Side-chain replacements in a minibinder against Legionella SdhE

The starting design is a helical minibinder of 84 residues that sits mainly against the N-terminal helix and following loop of its target, the FAD assembly factor SdhE from Legionella pneumophila. All structures and binding outcomes here are computed, not measured.

Target sequence: MDNREKSRLLWKCRRGMLELDLVLQKFIANEIDRLTENQLKAFDNLLTHNDPNLYAWLMGHEEPEKELLEIVSFIRNCD

Starting design: SELEKAYKELAEILQGPEGKKIYEKMKKSPVYRMLMKNYLGSPFYERFLDIFLDDLPIELSKKSVEEIDFDKFLKRVLKKVLNQ

Modelled complex:
């Protein structure tokens, strides 16, 4: 992934909710340089959703739609 | 290339404390709040991001984060988006 695409994702990960930003920043710091093209597309799709949905999905309070299941599971297990 | 170096520096800034500061100032801009409220996930927002990320390194080369009027900067970026 080139640095322009990386900067784009880094910017999109800042949402203004403390807990959500902590999860996304931890994930991106650990994984951004190792994501496959399919994972990047799924992550970009995830980031088009609003903060309440992202929070509920990433915290495990709700399950996302089918196409987001894998990327959400991946982020939840990033440690 | 020079563009690749600029984007590498931007990525590093965005991962650090200056990136948080930039976002906090942007979040206070009525222009940015309107974009997030009305255009998140749209092709318009994606075009905005393209130009924003091209122009932000240039702005940071001229002014510190504290000196940048982000509302004026964002209006210039939006004008470019609307001219595409």
């Amino acid at each position: 992934m080139d640095n322009r695409e990386k900067s784009r994702l880094l910017w999109k990960c800042r949402r203004g909710m403390l807990e959500l930003d902590l999860v996304l920043q931890k994930f991106i710091a650990n994984e951004i340089d190792r994501l496959t093209e399919n994972q990047l597309k799924a992550f970009d799709n995830l980031l088009t959703h609003n903060d309440p949905n992202l929070y509920a999905w990433l915290m495990g309070h709700e399950e996302p739609e089918k196409e987001l299941l894998e990327i959400v599971s991946f982020i939840r297990n990033c440690d | 290339s020079e563009l690749e170096k600029a984007y590498k520096e931007l990525a590093e800034i965005l991962q650090g404390p200056e990136g948080k500061k930039i976002y906090e100032k942007m979040k206070k801009s009525p222009v940015y709040r309107m974009l997030m409220k009305n255009y998140l996930g749209s092709p318009f927002y994606e075009r905005f991001l393209d130009i924003f990320l091209d122009d932000l390194p240039i702005e940071l080369s001229k002014k510190s984060v504290e000196e940048i009027d982000f509302d004026k900067f964002l209006k210039r970026v939006l004008k470019k988006v609307l001219n595409q």

The binder's Leu14, Ile22, Tyr23, Met26, Tyr32 and Phe52 gather around target Trp11. Its first helix runs along target Asn3, Ser7 and Leu10, while Glu46, Asp50 and Asp54 on its fourth helix form salt bridges with target Arg4, Arg8 and Lys12. Each round makes replacements in the best binder so far, called the parent, and is compared with it.

What does tyrosine 23 to phenylalanine do in the second helix? The design ranks slightly higher and becomes the parent. The ring still lies against target Trp11, Arg14, Arg15 and Gly16, although hydrogen bonds to the Arg15 and Gly16 backbone are lost, and binder Leu40 now meets target Thr48. The ring appears to matter more than its hydroxyl.

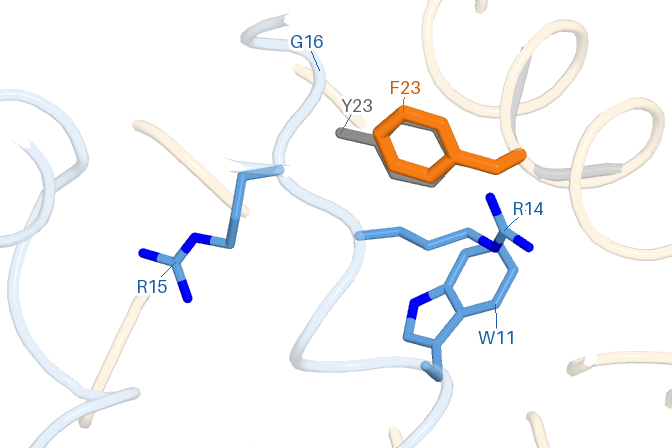
Tyrosine 23 (old, gray) to phenylalanine (new, orange), with target Trp11, Arg14, Arg15 and Gly16 in blue. These views use one predicted model apiece and draw its polar contacts as dashes; some don't hold up in repeat predictions, and the text doesn't count them.

How do tyrosine 7 to phenylalanine and glutamine 15 to glutamate fare in the first helix? They are predicted to be neutral, so the parent stays. Phe7 keeps contact with target Asn3 and Arg4 but loses the hydrogen bond to Arg4, while Glu15 adds a salt bridge to target Lys6. Loss and gain may cancel, or both may be small.

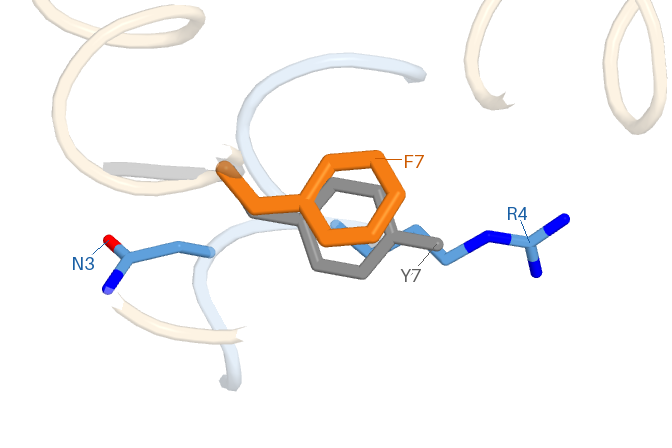
Tyrosine 7 to phenylalanine, beside target Asn3 and Arg4.

Does lysine 20 to isoleucine, in the second helix, make a difference? Computed binding is about the same, and the parent stands. Either side chain only grazes target Arg14, which suggests a position too peripheral for a branched hydrocarbon to bury much surface.

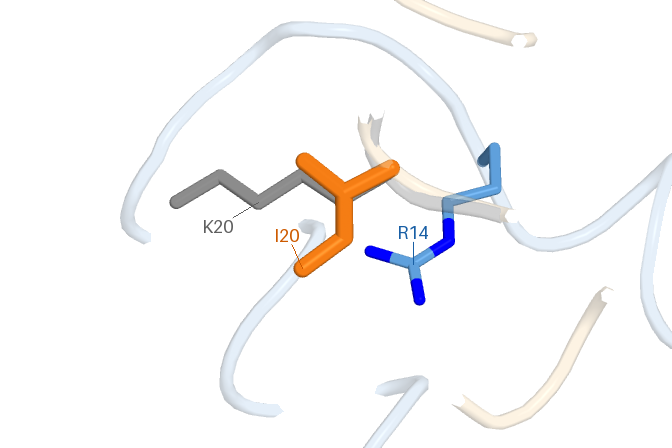
Lysine 20 to isoleucine, near target Arg14.

What follows from glutamate 4 to serine, early in the first helix? The ranking hardly moves, and the replacement is dropped. Both residues have only marginal contact with target Asn3, so the charge probably contributes little here.

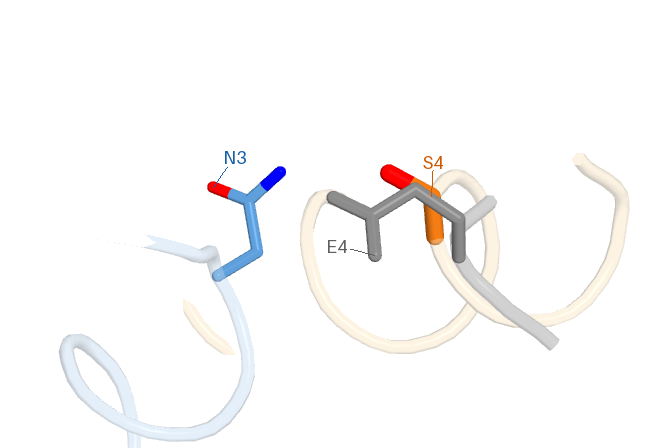
Glutamate 4 to serine, near target Asn3.

What happens with alanine 11 to leucine plus glutamate 46 to glutamine? The design ranks far worse and is discarded. In the parent, Ala11 sits against target Lys6 and Ser7, and Glu46 pairs with target Arg8 and Lys12; the variant cannot be placed reliably on the target. Leucine may crowd a close approach, and neutral glutamine cannot form salt bridges, but the round does not separate these effects.

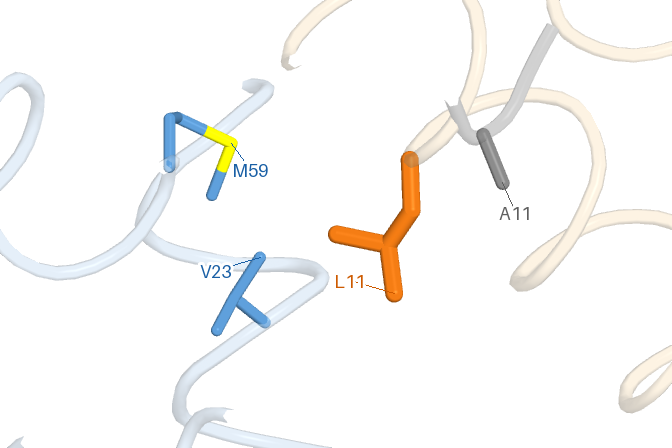
Alanine 11 to leucine, with the old binder overlaid on the new pose and target Val23 and Met59 drawn.

How does the complex respond to lysine 20 to glutamate, tyrosine 32 to phenylalanine and leucine 53 to phenylalanine? The set is predicted to be neutral and is not kept. Phe53 extends leucine's contacts with target Ser7 and Arg8 to include Arg4 and Trp11, while position 20 remains peripheral. Phe32 loses the hydrogen bond to Trp11, and binder Asp50 its salt bridge to Arg4, perhaps offsetting the added packing.

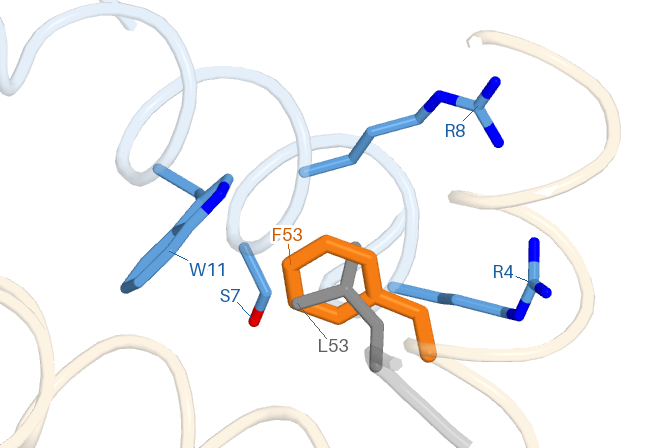
Leucine 53 to phenylalanine, among target Arg4, Ser7, Arg8 and Trp11.

What about methionine 26 to glutamine with leucine 40 to glutamine? Computed binding goes down, so the parent remains. Gln26 still touches target Trp11, but the loop residue Gln40 only skims the region around target Thr48, where leucine rested. Polar amides may be poor substitutes in these nonpolar contacts, though either replacement could be responsible.

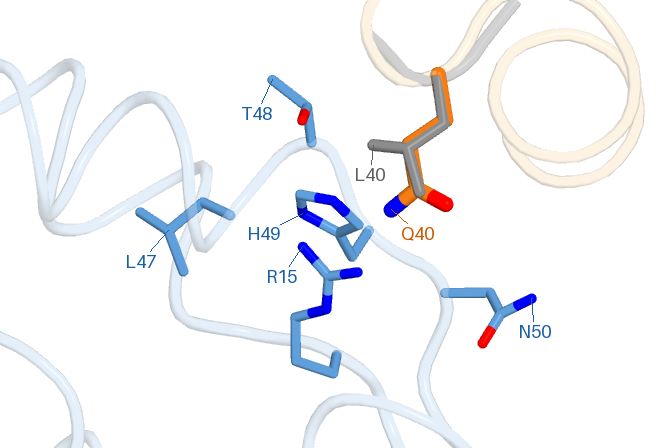
Leucine 40 to glutamine, near target Arg15, Leu47, Thr48, His49 and Asn50.

Where does phenylalanine 23 to aspartate leave the design? It ranks lower, and phenylalanine stays. Asp23 forms a salt bridge with target Arg14 but gives up the ring's contacts with Trp11, Arg15 and Gly16, and the binder's first helix loses contacts with target Asn3 and Ser7. A complementary charge apparently cannot make up for a broad aromatic surface.

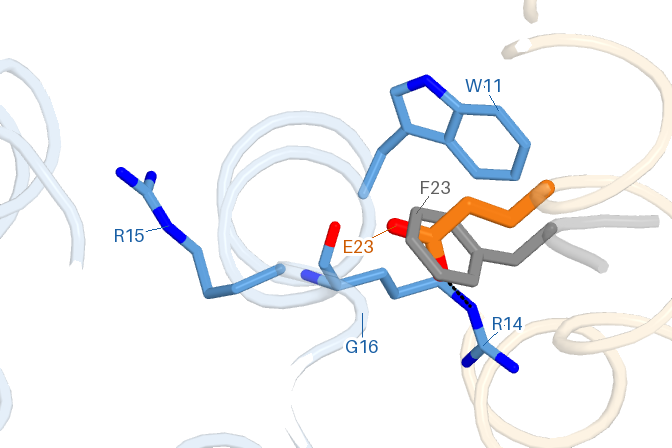
Phenylalanine 23 to glutamate, with target Trp11, Arg14, Arg15 and Gly16.

That aspartate round has a predecessor, made from the same parent: what comes of phenylalanine 23 to glutamate, leucine 49 to aspartate and aspartate 54 to tyrosine? They are predicted to destabilize the complex greatly and are rejected. The set removes the ring beside target Trp11, a hydrocarbon against target Arg8 and Lys12, and the acid paired with target Arg4. No dependable bound arrangement emerges, so the new contacts and each replacement's share are unknown.

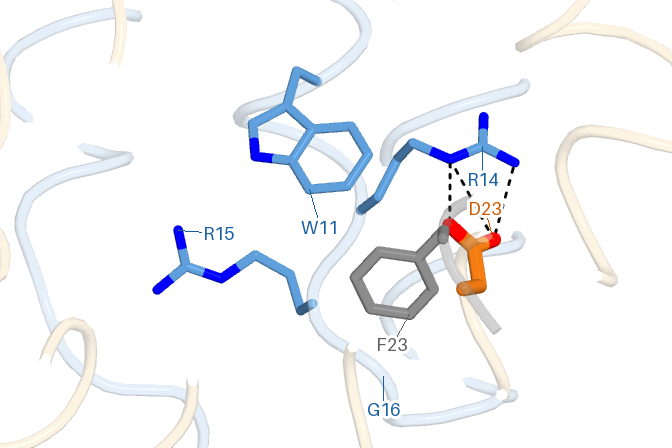
Phenylalanine 23 to aspartate, with target Trp11, Arg14, Arg15 and Gly16.

How does alanine 11 to serine compare? It ranks level with the parent, which is retained. Serine preserves the contact with target Lys6 and the backbone hydrogen bond to Ser7, consistent with a site suited to small residues.

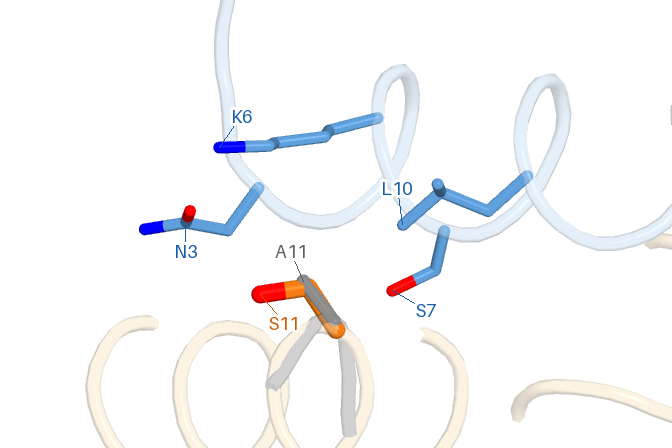
Alanine 11 to serine, beside target Asn3, Lys6, Ser7 and Leu10.

What is the effect of glutamine 15 to alanine with methionine 36 to arginine? Computed binding goes up, giving a new parent. Ala15 keeps the contact with target Leu10. On the third helix, where methionine had no lasting partner, Arg36 forms a salt bridge with target Asp51 despite the nearby positive charge of target Arg15. That pairing is a plausible cause, though neither replacement is tested alone.

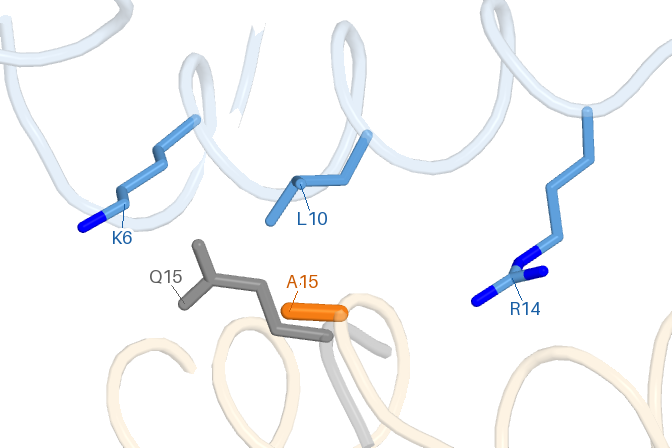
Glutamine 15 to alanine, near target Lys6, Leu10 and Arg14.

Does asparagine 38 to glutamate, also in the third helix, alter the ranking? It is predicted to be neutral and is left behind. Neither residue holds a contact with the target, so the new charge presumably has nothing to pair with.

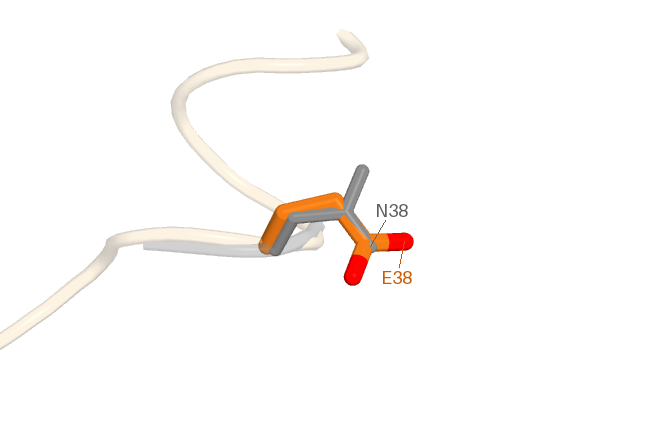
Asparagine 38 to glutamate, with no target residue close enough to draw.

What results from alanine 15 to glutamine, phenylalanine 23 to glutamate and aspartate 50 to glycine? The design ranks worse, and the parent holds. Glu23 pairs with target Arg14 and hydrogen-bonds to the Gly16 backbone, but loses contact with Arg15 and approaches the like charge of target Asp21. Gly50 forfeits salt bridges to target Arg4 and Arg8 and may loosen its helix. Either change could explain the decline.

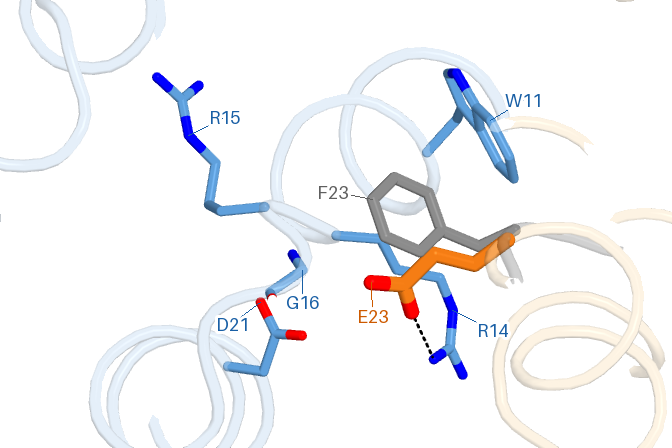
Phenylalanine 23 to glutamate, with target Trp11, Arg14, Arg15, Gly16 and Asp21.

How do methionine 26 to alanine, lysine 37 to glutamate and proline 57 to methionine fare together? They are predicted to be slightly beneficial, and all are carried forward. Ala26 still touches target Trp11, while positions 37 and 57 have no persistent target contact before or after. The contacts do not explain the gain; removing a proline might steady the fourth helix.

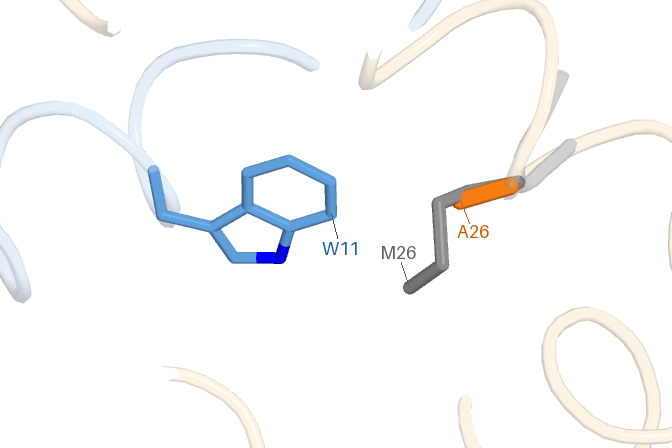
Methionine 26 to alanine, beside target Trp11.

What does shortening glutamate 46 to aspartate do? Computed binding is essentially unchanged, and glutamate stays. The shorter acid still forms salt bridges with target Arg8 and Lys12, suggesting that exact reach is not critical.

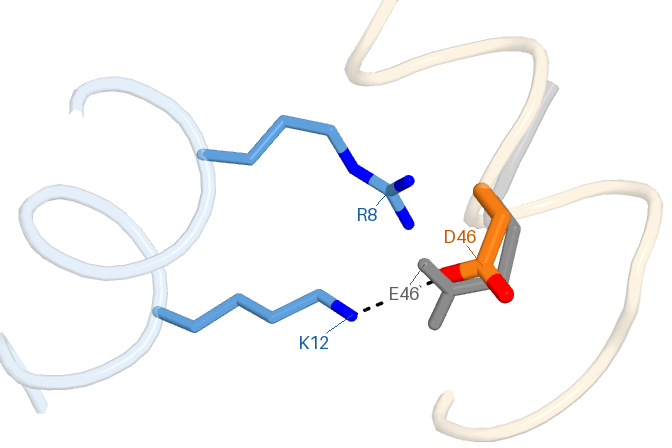
Glutamate 46 to aspartate, facing target Arg8 and Lys12.

And lysine 20 to tryptophan with aspartate 54 to glutamine? The pair ranks about even with the parent and is not adopted. Trp20 rests against target Arg14 and Asp21, where lysine only brushed Arg14, while Gln54 loses the salt bridge to target Arg4. The new packing may compensate for the lost charge pair.

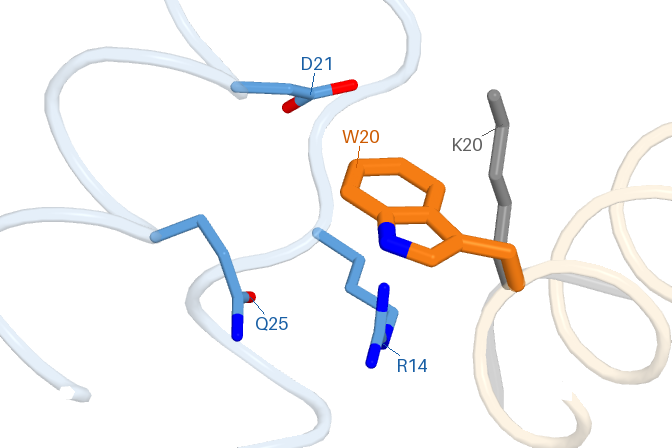
Lysine 20 to tryptophan, near target Arg14, Asp21 and Gln25.

What happens on changing tyrosine 32 to tryptophan and arginine 36 to glutamate? The combination is predicted to be deleterious, so the parent stays. Trp32 touches target Trp11 without tyrosine's hydrogen bond, and Glu36 loses the salt bridge to target Asp51. Binder Leu40 also leaves target Thr48. The charge reversal, the larger ring or both may be at fault.

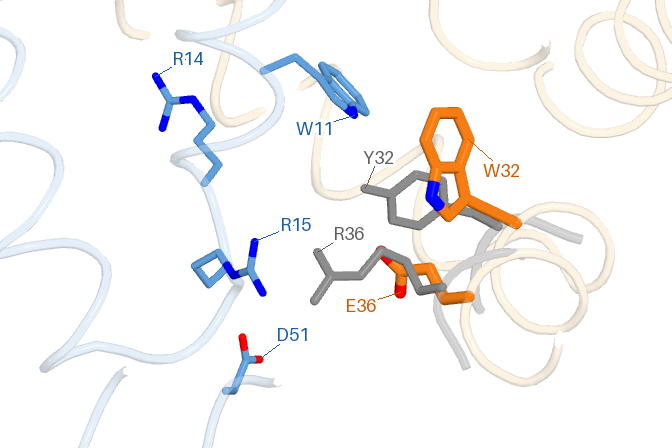
Tyrosine 32 to tryptophan and arginine 36 to glutamate, with target Trp11, Arg14, Arg15 and Asp51.

How does isoleucine 22 to leucine fare in the second helix? The ranking is much the same, and isoleucine is retained. Leucine makes more tenuous contact with target Trp11, while binder Leu14 regains target Leu10. This edge of the pocket seems to tolerate a change in hydrocarbon shape.

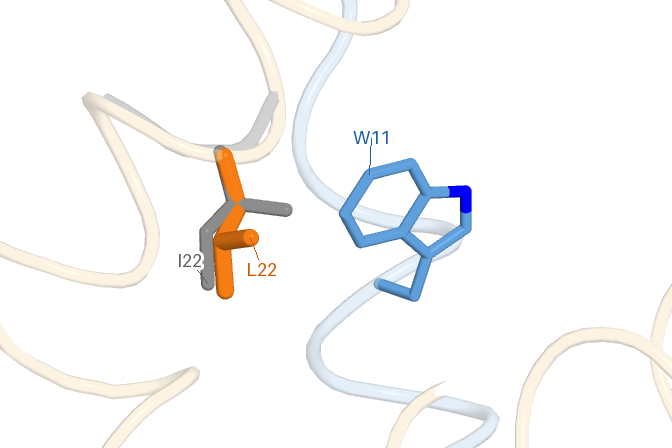
Isoleucine 22 to leucine, beside target Trp11.

The best design overall comes from the round that introduces Ala26, Glu37 and Met57, and it inherits Ala15, Phe23 and Arg36. It ranks far better than the start, and its interface is predicted with confidence.

Final design: SELEKAYKELAEILAGPEGKKIFEKAKKSPVYRMLRENYLGSPFYERFLDIFLDDLMIELSKKSVEEIDFDKFLKRVLKKVLNQ

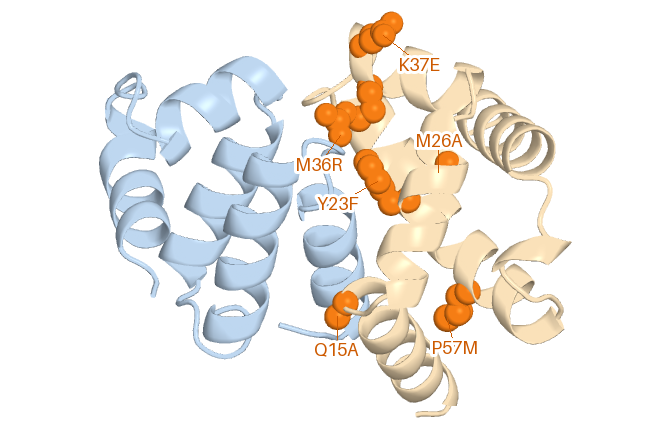
The final complex, with the target pale blue, the binder pale orange and side chains that differ from the start as orange spheres.

The predictions favor a largely nonpolar pocket around target Trp11, built from binder Leu14, Ile22, Phe23, Ala26, Tyr32 and Phe52. Position 23 gives the clearest evidence: phenylalanine ranks slightly above tyrosine, and every design with an acid there ranks lower. Along the first helix, alanine or serine suits position 11, and alanine suffices at 15.

Around that pocket, the predictions favor complementary charges: acids at binder positions 46, 50 and 54 facing target Arg4, Arg8 and Lys12, and arginine at 36 facing target Asp51. Beyond acids at 23, they caution against bulk at 11, glutamine at 26, 40 or 46, aspartate at 49, glycine at 50, tyrosine at 54, tryptophan at 32 and glutamate at 36, although each of these cautions rests on replacements made in combination.